# A two-helix minibinder against a streptococcal kinase

The starting design was a 68-residue minibinder with two helices. It lay against a streptococcal protein related to sphingosine and diacylglycerol kinases, possibly a single domain of it.

Target: MTLYILANPNAGSHTAEHIIFKIKESYPQLAVNIFMTVGPEDEKRQIEAILKEFVSSEDQLMILGGDGTLSKALRFWPASLPFAYYPTGSGNDFAKAMNITSLYRSVDAILEGKKVGYMF

Starting design: SKRLEEIKRLLARYKRVNRRIAEVEKRVKETGSEEDKEELKRLREEREDLMADIIVKAFFEAWDRMRQ

Computed backbone of the complex, before any changes:
């Protein structure tokens, strides 16, 4: 069971790093493979590498970044595979960008037994 | 479940922090108080930590449910 994280380190906030820290702190035995999207077309290369090892019944992809990071990753991620996306976009007050209604919709989807996916 | 109740408690705390931020932002705009600017910084840091904690808990709750 492996968690794959695709993160844009240049998003202008420390939210992605904070999320990664909390995951490793809370689940120290979880295999976590982290991919930083720093260069052009990194998402393609990284998604292709993930797909070589990804076991859809056991593994999960988490995307941390702005809508550009999401768009680029989804160009190469198979539509049949689940993923989780949490916006960590640059330059904006995180609370304003994420407003509490958007966060509540994610939690409501989980409580209703829906798969985790893009909710915004 | 125990994790879902934690998520609900964290969301309630997130709402309270947001209301407090709005109050302190107004005072900073009106008075420019350095004490309120420091409080605003601390509140924004708390909000960030709450959001990260909620996201992580919600993600693993969803992942655990998918494997059931």
């Amino acid at each position: 069971m492996t968690l794959y994280i695709l993160a844009n380190p240049n998003a202008g906030s420390h939210t992605a790093e904070h999320i990664i820290f909390k995951i490793k702190e809370s689940y120290p035995q979880l295999a976590v493979n982290i991919f930083m999207t720093v260069g052009p077309e990194d998402e393609k290369r990284q998604i292709e590498a993930i797909l070589k090892e990804f076991v859809s019944s056991e593994d999960q992809l988490m995307i941390l970044g702005g809508d550009g990071t999401l768009s680029k990753a989804l160009r190469f991620w198979p539509a049949s595979l689940p993923f989780a996306y949490y916006p960590t976009g640059s330059g904006n007050d995180f609370a304003k960008a994420m407003n509490i209604t958007s966060l509540y919709r994610s939690v409501d989807a989980i409580l209703e037994g829906k798969k985790v996916g893009y909710m915004f | 479940s125990k994790r879902l109740e934690e998520i609900k408690r964290l969301l309630a705390r997130y709402k309270r922090v947001n209301r407090r931020i709005a109050e302190v932002e107004k005072r900073v705009k009106e008075t420019g108080s350095e004490e309120d600017k420091e409080e605003l910084k601390r509140l924004r840091e708390e909000r960030e930590d709450l959001m990260a904690d909620i996201i992580v808990k919600a993600f693993f709750e969803a992942w655990d449910r998918m494997r059931q």

All structures and binding outcomes here were calculated by a model, and none was measured.

The binder's second helix made most of the contacts. Its A52 and V56 lay against the target helix bearing I19, while F59, F60 and W63 covered the neighbouring strands and loops. The first helix rested on the target between I100 and L111. Each variant was built on, and compared with, the best design up to that point, called the reference.

## 1. D53K

With D53K, computed binding went down. Both side chains lay against the target's K22, but lysine brought a like charge close to it, so repulsion was the likely cause. The binder's F59 also lost touch with the target's Y86.

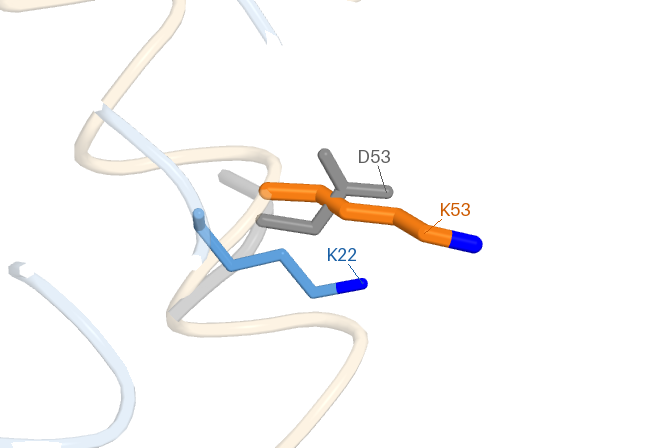
D53K beside the target's K22, with the old side chain gray, the new one orange and target residues blue. Each close-up shows one of several predicted models, with close polar atoms joined by dashes; the text counts only contacts that most of the models share.

## 2. E48H+F59E

E48H+F59E was predicted to be severely damaging, and the complex could not be modelled reliably. E48 had hydrogen-bonded to the target's T15, and F59 had covered its L3, Q60, M62, A84 and Y86. Burying a carboxylate in that largely nonpolar site was probably costly, though E48H may have contributed.

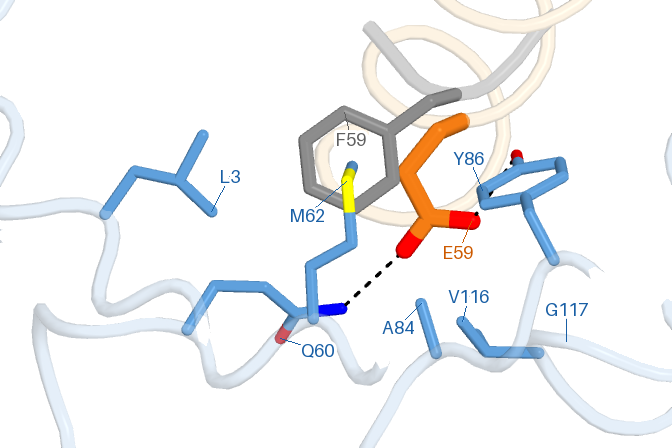
F59E with the target's L3, Q60, M62, A84 and Y86.

## 3. I55L+A62E

Predicted affinity fell with I55L+A62E. Leucine kept the target's Y86 but left I19 for L103 and F120. Glutamate gave up alanine's contact with the target's I110 and hydrogen-bonded to the V116 backbone. The new contacts apparently did not repay the old, and either substitution could have been responsible.

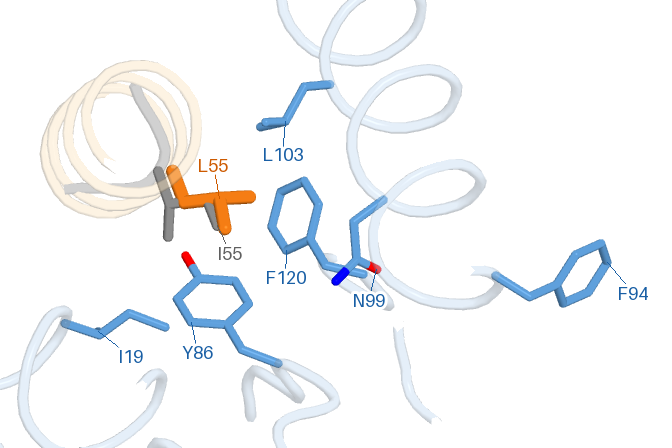
I55L with the target's I19, Y86, L103 and F120.

## 4. R47Y+D49N

R47Y+D49N was predicted to be neutral. Position 47 only grazed the target with either side chain. Asparagine lost aspartate's hydrogen bond to the target's H18 and its salt bridge to K22, suggesting that these polar links were worth little overall.

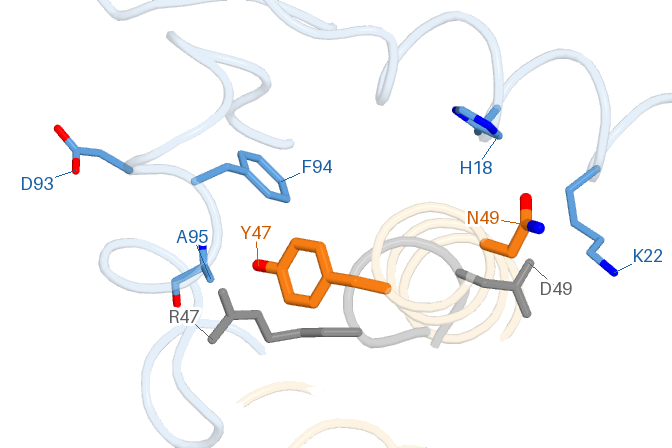
R47Y+D49N near the target's H18, K22, F94 and A95.

## 5. I54F+F60D

I54F+F60D was predicted to impair binding greatly, leaving no trustworthy placement of the binder. I54 had touched the target's L103, and F60 its I23, Y27 and L30. Aspartate was a poor chemical match for that hydrophobic patch, but crowding by F54 was also possible.

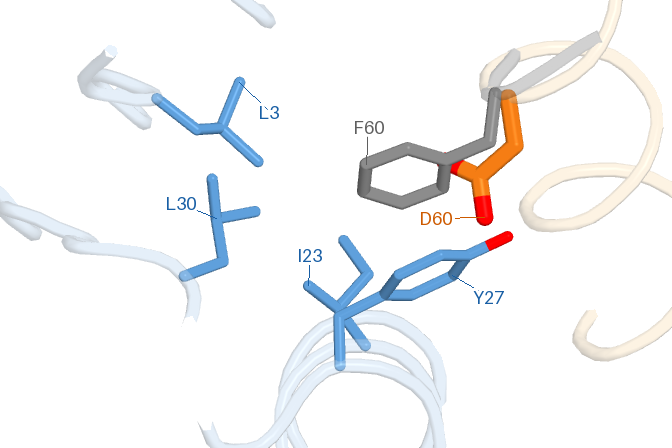
F60D, laid onto the earlier design's pose, with the target's L3, I23, Y27 and L30.

## 6. I7M+F59L

I7M+F59L was predicted to be deleterious. Methionine weakened the contact with the target's V107. Leucine still reached the target's L3, Q60 and M62 but fell short of A84 and Y86. The site may have needed the full aromatic ring, although neither substitution was tested alone.

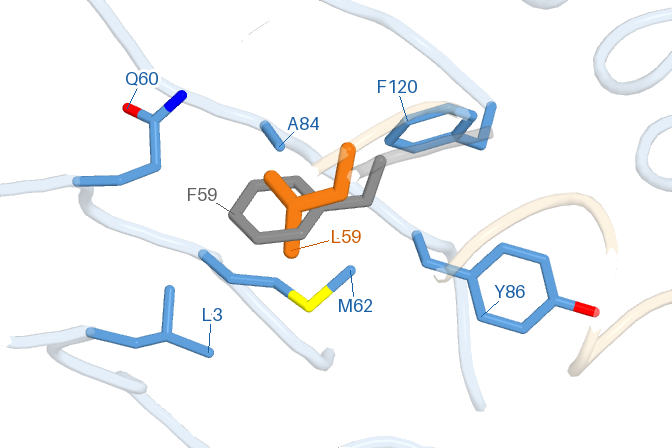
F59L with the target's L3, Q60, M62, A84 and Y86.

## 7. A52F

A52F alone sent computed binding sharply down. Alanine had fitted closely against the target's H18, I19 and K22. The ring left H18 and reached I23 and Y86, while the binder's E48, V56 and F59 lost contacts with the target's T15, I23 and Y86, respectively. It seemed to act as a wedge between the helices.

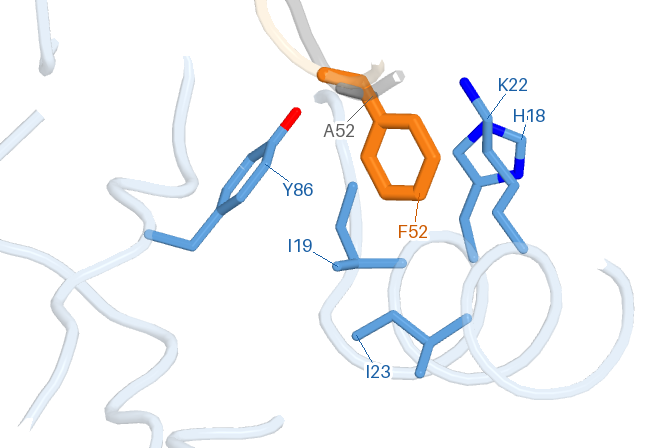
A52F with the target's H18, I19, K22, I23 and Y86.

## 8. F60Y+A62L

Predicted affinity fell steeply with F60Y+A62L, and no dependable binding arrangement emerged. Tyrosine added a hydroxyl where F60 had met the target's I23, Y27 and L30, and leucine added bulk where A62 had met its I110. Either might have disturbed a close fit.

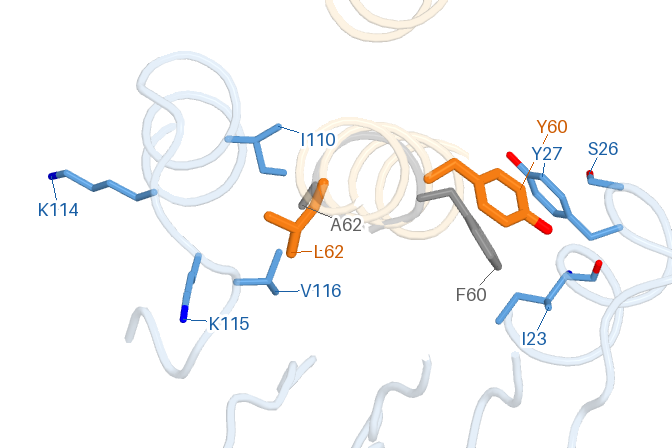
F60Y+A62L, laid onto the earlier design's pose, near the target's I23, Y27, I110 and V116.

## 9. K15L+E61M

K15L+E61M was predicted to impair binding. Lysine had rested against the target's I100 and Y104, whereas leucine found no lasting partner. Methionine moved from the target's I110 to V107 and L111, and the binder's I54 lost the target's L103. The extra hydrophobicity apparently did not offset these losses.

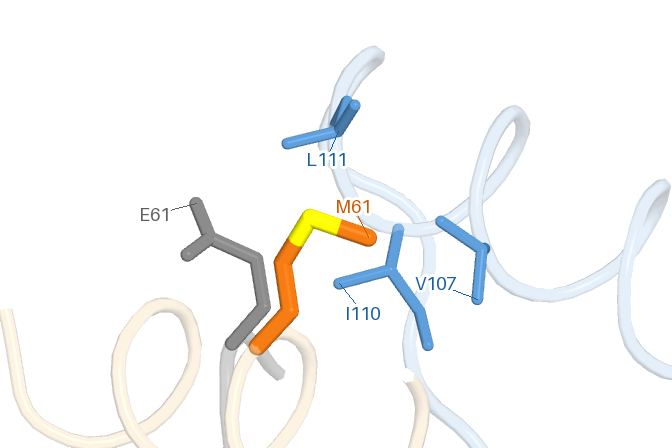
E61M with the target's V107, I110 and L111.

## 10. L11A+A52R

L11A+A52R was predicted to be highly deleterious, with the binder's position left uncertain. Alanine removed most of a side chain that had touched the target's L103, Y104 and V107. Arginine put bulk and positive charge beside the target's K22. This agreed with the crowding inferred from A52F, though L11A could also have mattered.

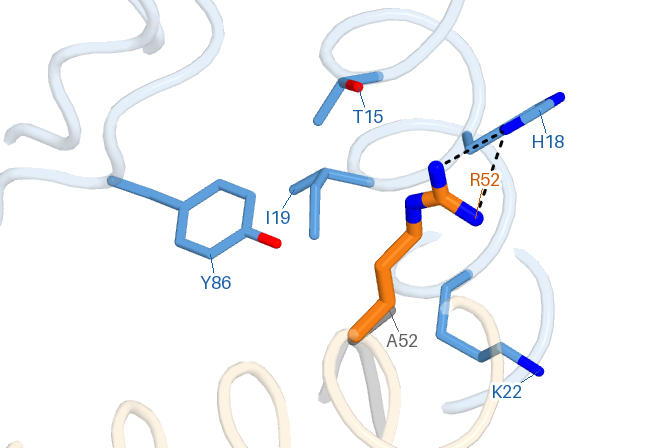
A52R with the target's T15, H18, I19, K22 and Y86.

## 11. R44K+A58D

R44K+A58D was predicted to improve binding and became the reference. Position 44 had no persistent target contact before or after. A58 had only brushed the target's V107 and I110, but aspartate hydrogen-bonded to Y86, touched M98 and formed a salt bridge with R105.

The binding arrangement also changed. The binder's L11 gained the target's M98 and Y14 reached the G91 backbone, while their contacts with Y104 and I100 disappeared. The contacts pointed to D58 as a new polar anchor, though it was not tested alone.

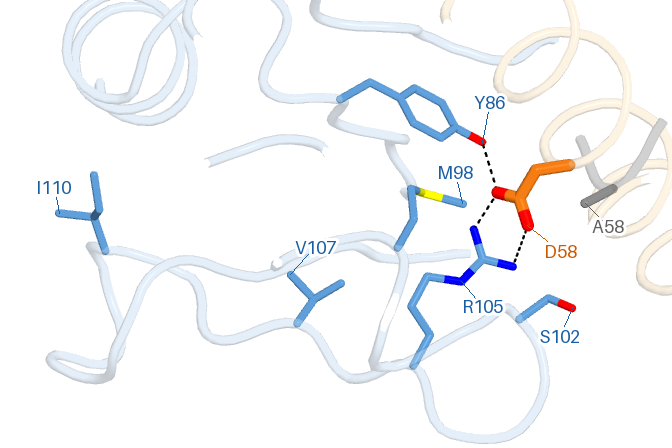
A58D with the target's Y86, M98, S102 and R105.

## 12. M51Y+W63K

M51Y+W63K was predicted to be tolerated, without displacing the reference. Tyrosine kept the target's T15, left T88 and F94, and hydrogen-bonded to the P87 backbone. Lysine retained only the target's M1 from tryptophan's broad footprint, and the binder repositioned. Either W63 mattered less than it appeared to, or Y51 compensated.

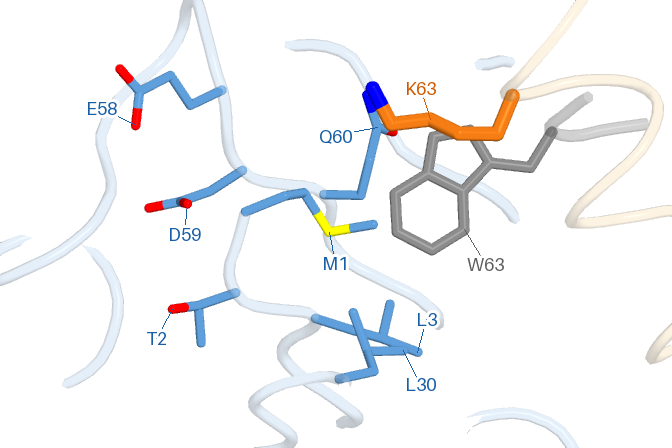
W63K with the target's M1, L3, L30, D59 and Q60.

## 13. K15L+R67P

Computed binding went down heavily with K15L+R67P. Leucine exchanged lysine's hydrogen bond to the target's N99 for contact with A95. Proline lost the target's M1 and may have distorted the helix end, since the binder's W63 also lost the target's D59. K15L had now appeared in two unfavorable pairs, but never alone.

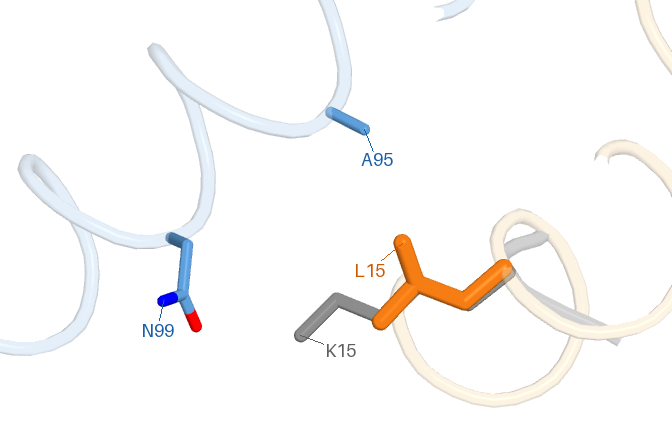
K15L with the target's A95 and N99.

## 14. E45Y+F60M

E45Y+F60M left predicted affinity essentially unchanged and was not kept. Tyrosine replaced glutamate's hydrogen bond to the target's H18 with packing against it. Methionine kept the target's Y27 but lost I23 and L30. A flexible nonpolar residue therefore seemed acceptable at 60, unless Y45 masked a cost.

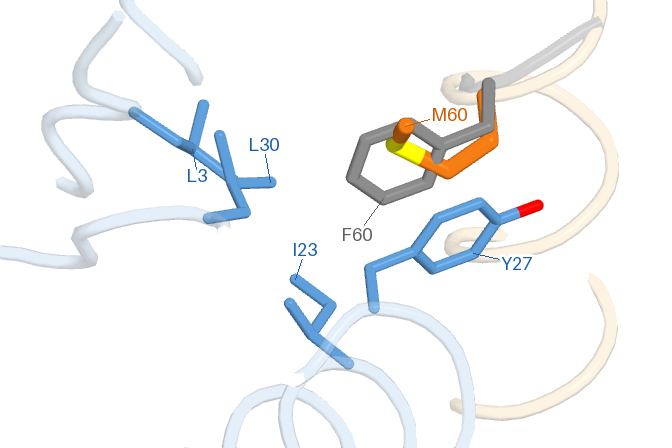
F60M with the target's L3, I23, Y27 and L30.

## 15. D49I

D49I was predicted to be beneficial and was carried forward. Isoleucine gave up the salt bridge to the target's K22 and lay against H18. Hydrogen bonds from the binder's K15 and N18 to the target's N99 and N92 also disappeared. Together with the neutral D49N pair, this suggested that the charge was dispensable and that the gain came from nonpolar contact with the histidine ring.

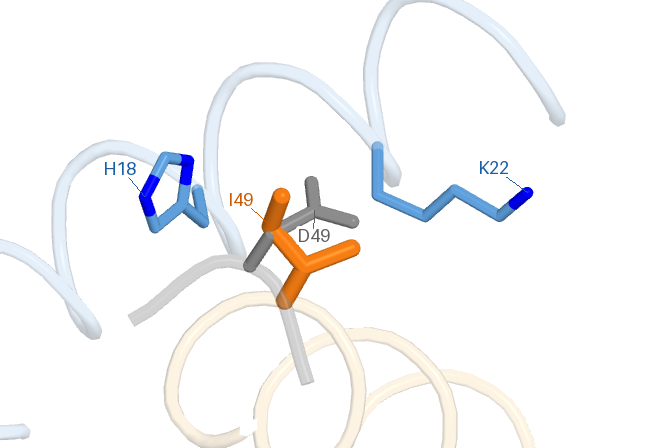
D49I with the target's H18 and K22.

## 16. V56M

V56M was predicted to be very damaging. Valine had nestled against the target's I19, K22 and I23. Methionine kept only K22, and the binder moved. As at position 52, the space between the helices seemed to demand a compact side chain.

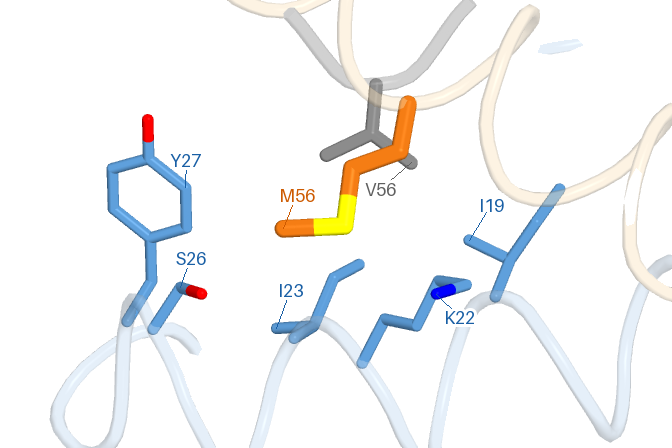
V56M with the target's I19, K22, I23, S26 and Y27.

## 17. R47Q+I55A

Predicted affinity rose with R47Q+I55A, which became the reference. Glutamine, like arginine, only skimmed the target's G91. Alanine kept isoleucine's contacts with the target's I19, Y86 and F94. A smaller residue may have let the helix seat more closely, but the unchanged partners neither explained the gain nor showed which substitution produced it.

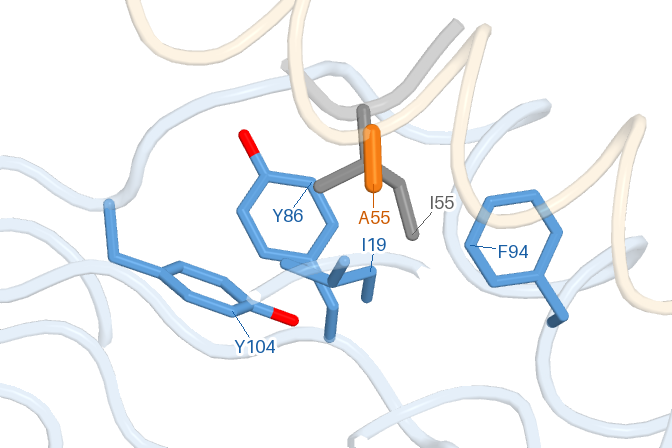
I55A with the target's I19, Y86 and F94.

## What the target wants

The best design combined R44K+R47Q+D49I+I55A+A58D. Its predicted binding was far better than that of the start, and its interface was modelled with confidence.

Final design: SKRLEEIKRLLARYKRVNRRIAEVEKRVKETGSEEDKEELKRLKEEQEILMADIAVKDFFEAWDRMRQ

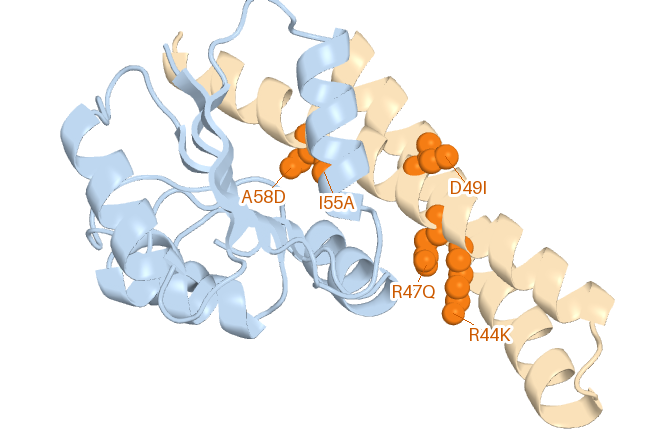
The final complex, with the target pale blue, the binder pale orange and side chains that differ from the start as orange spheres.

The predictions favored a binder helix with compact residues at its closest approach: A52 against the target's H18 and I19, V56 against I19, K22 and I23, and probably A55 against I19, Y86 and F94. Larger nonpolar groups suited the sites on either side. The binder's I49 covered the target's H18, F59 filled the site around L3, M62 and Y86, and F60 lay over I23, Y27 and L30. Position 60 seemed to accept methionine, and W63 was replaceable in the one pair tested.

The preferred design also had an aspartate at 58, hydrogen-bonded to the target's Y86, while the binder's L11 and Y14 supported it from the first helix against the target's G91–M98 stretch.

The clearest things to avoid were bulk at binder positions 52 and 56 and a positive charge at 53, beside the target's K22. Paired substitutions also argued, less directly, against acidic residues at 59 or 60, a smaller side chain at 59, a larger one at 62, leucine at 15 and proline at 67.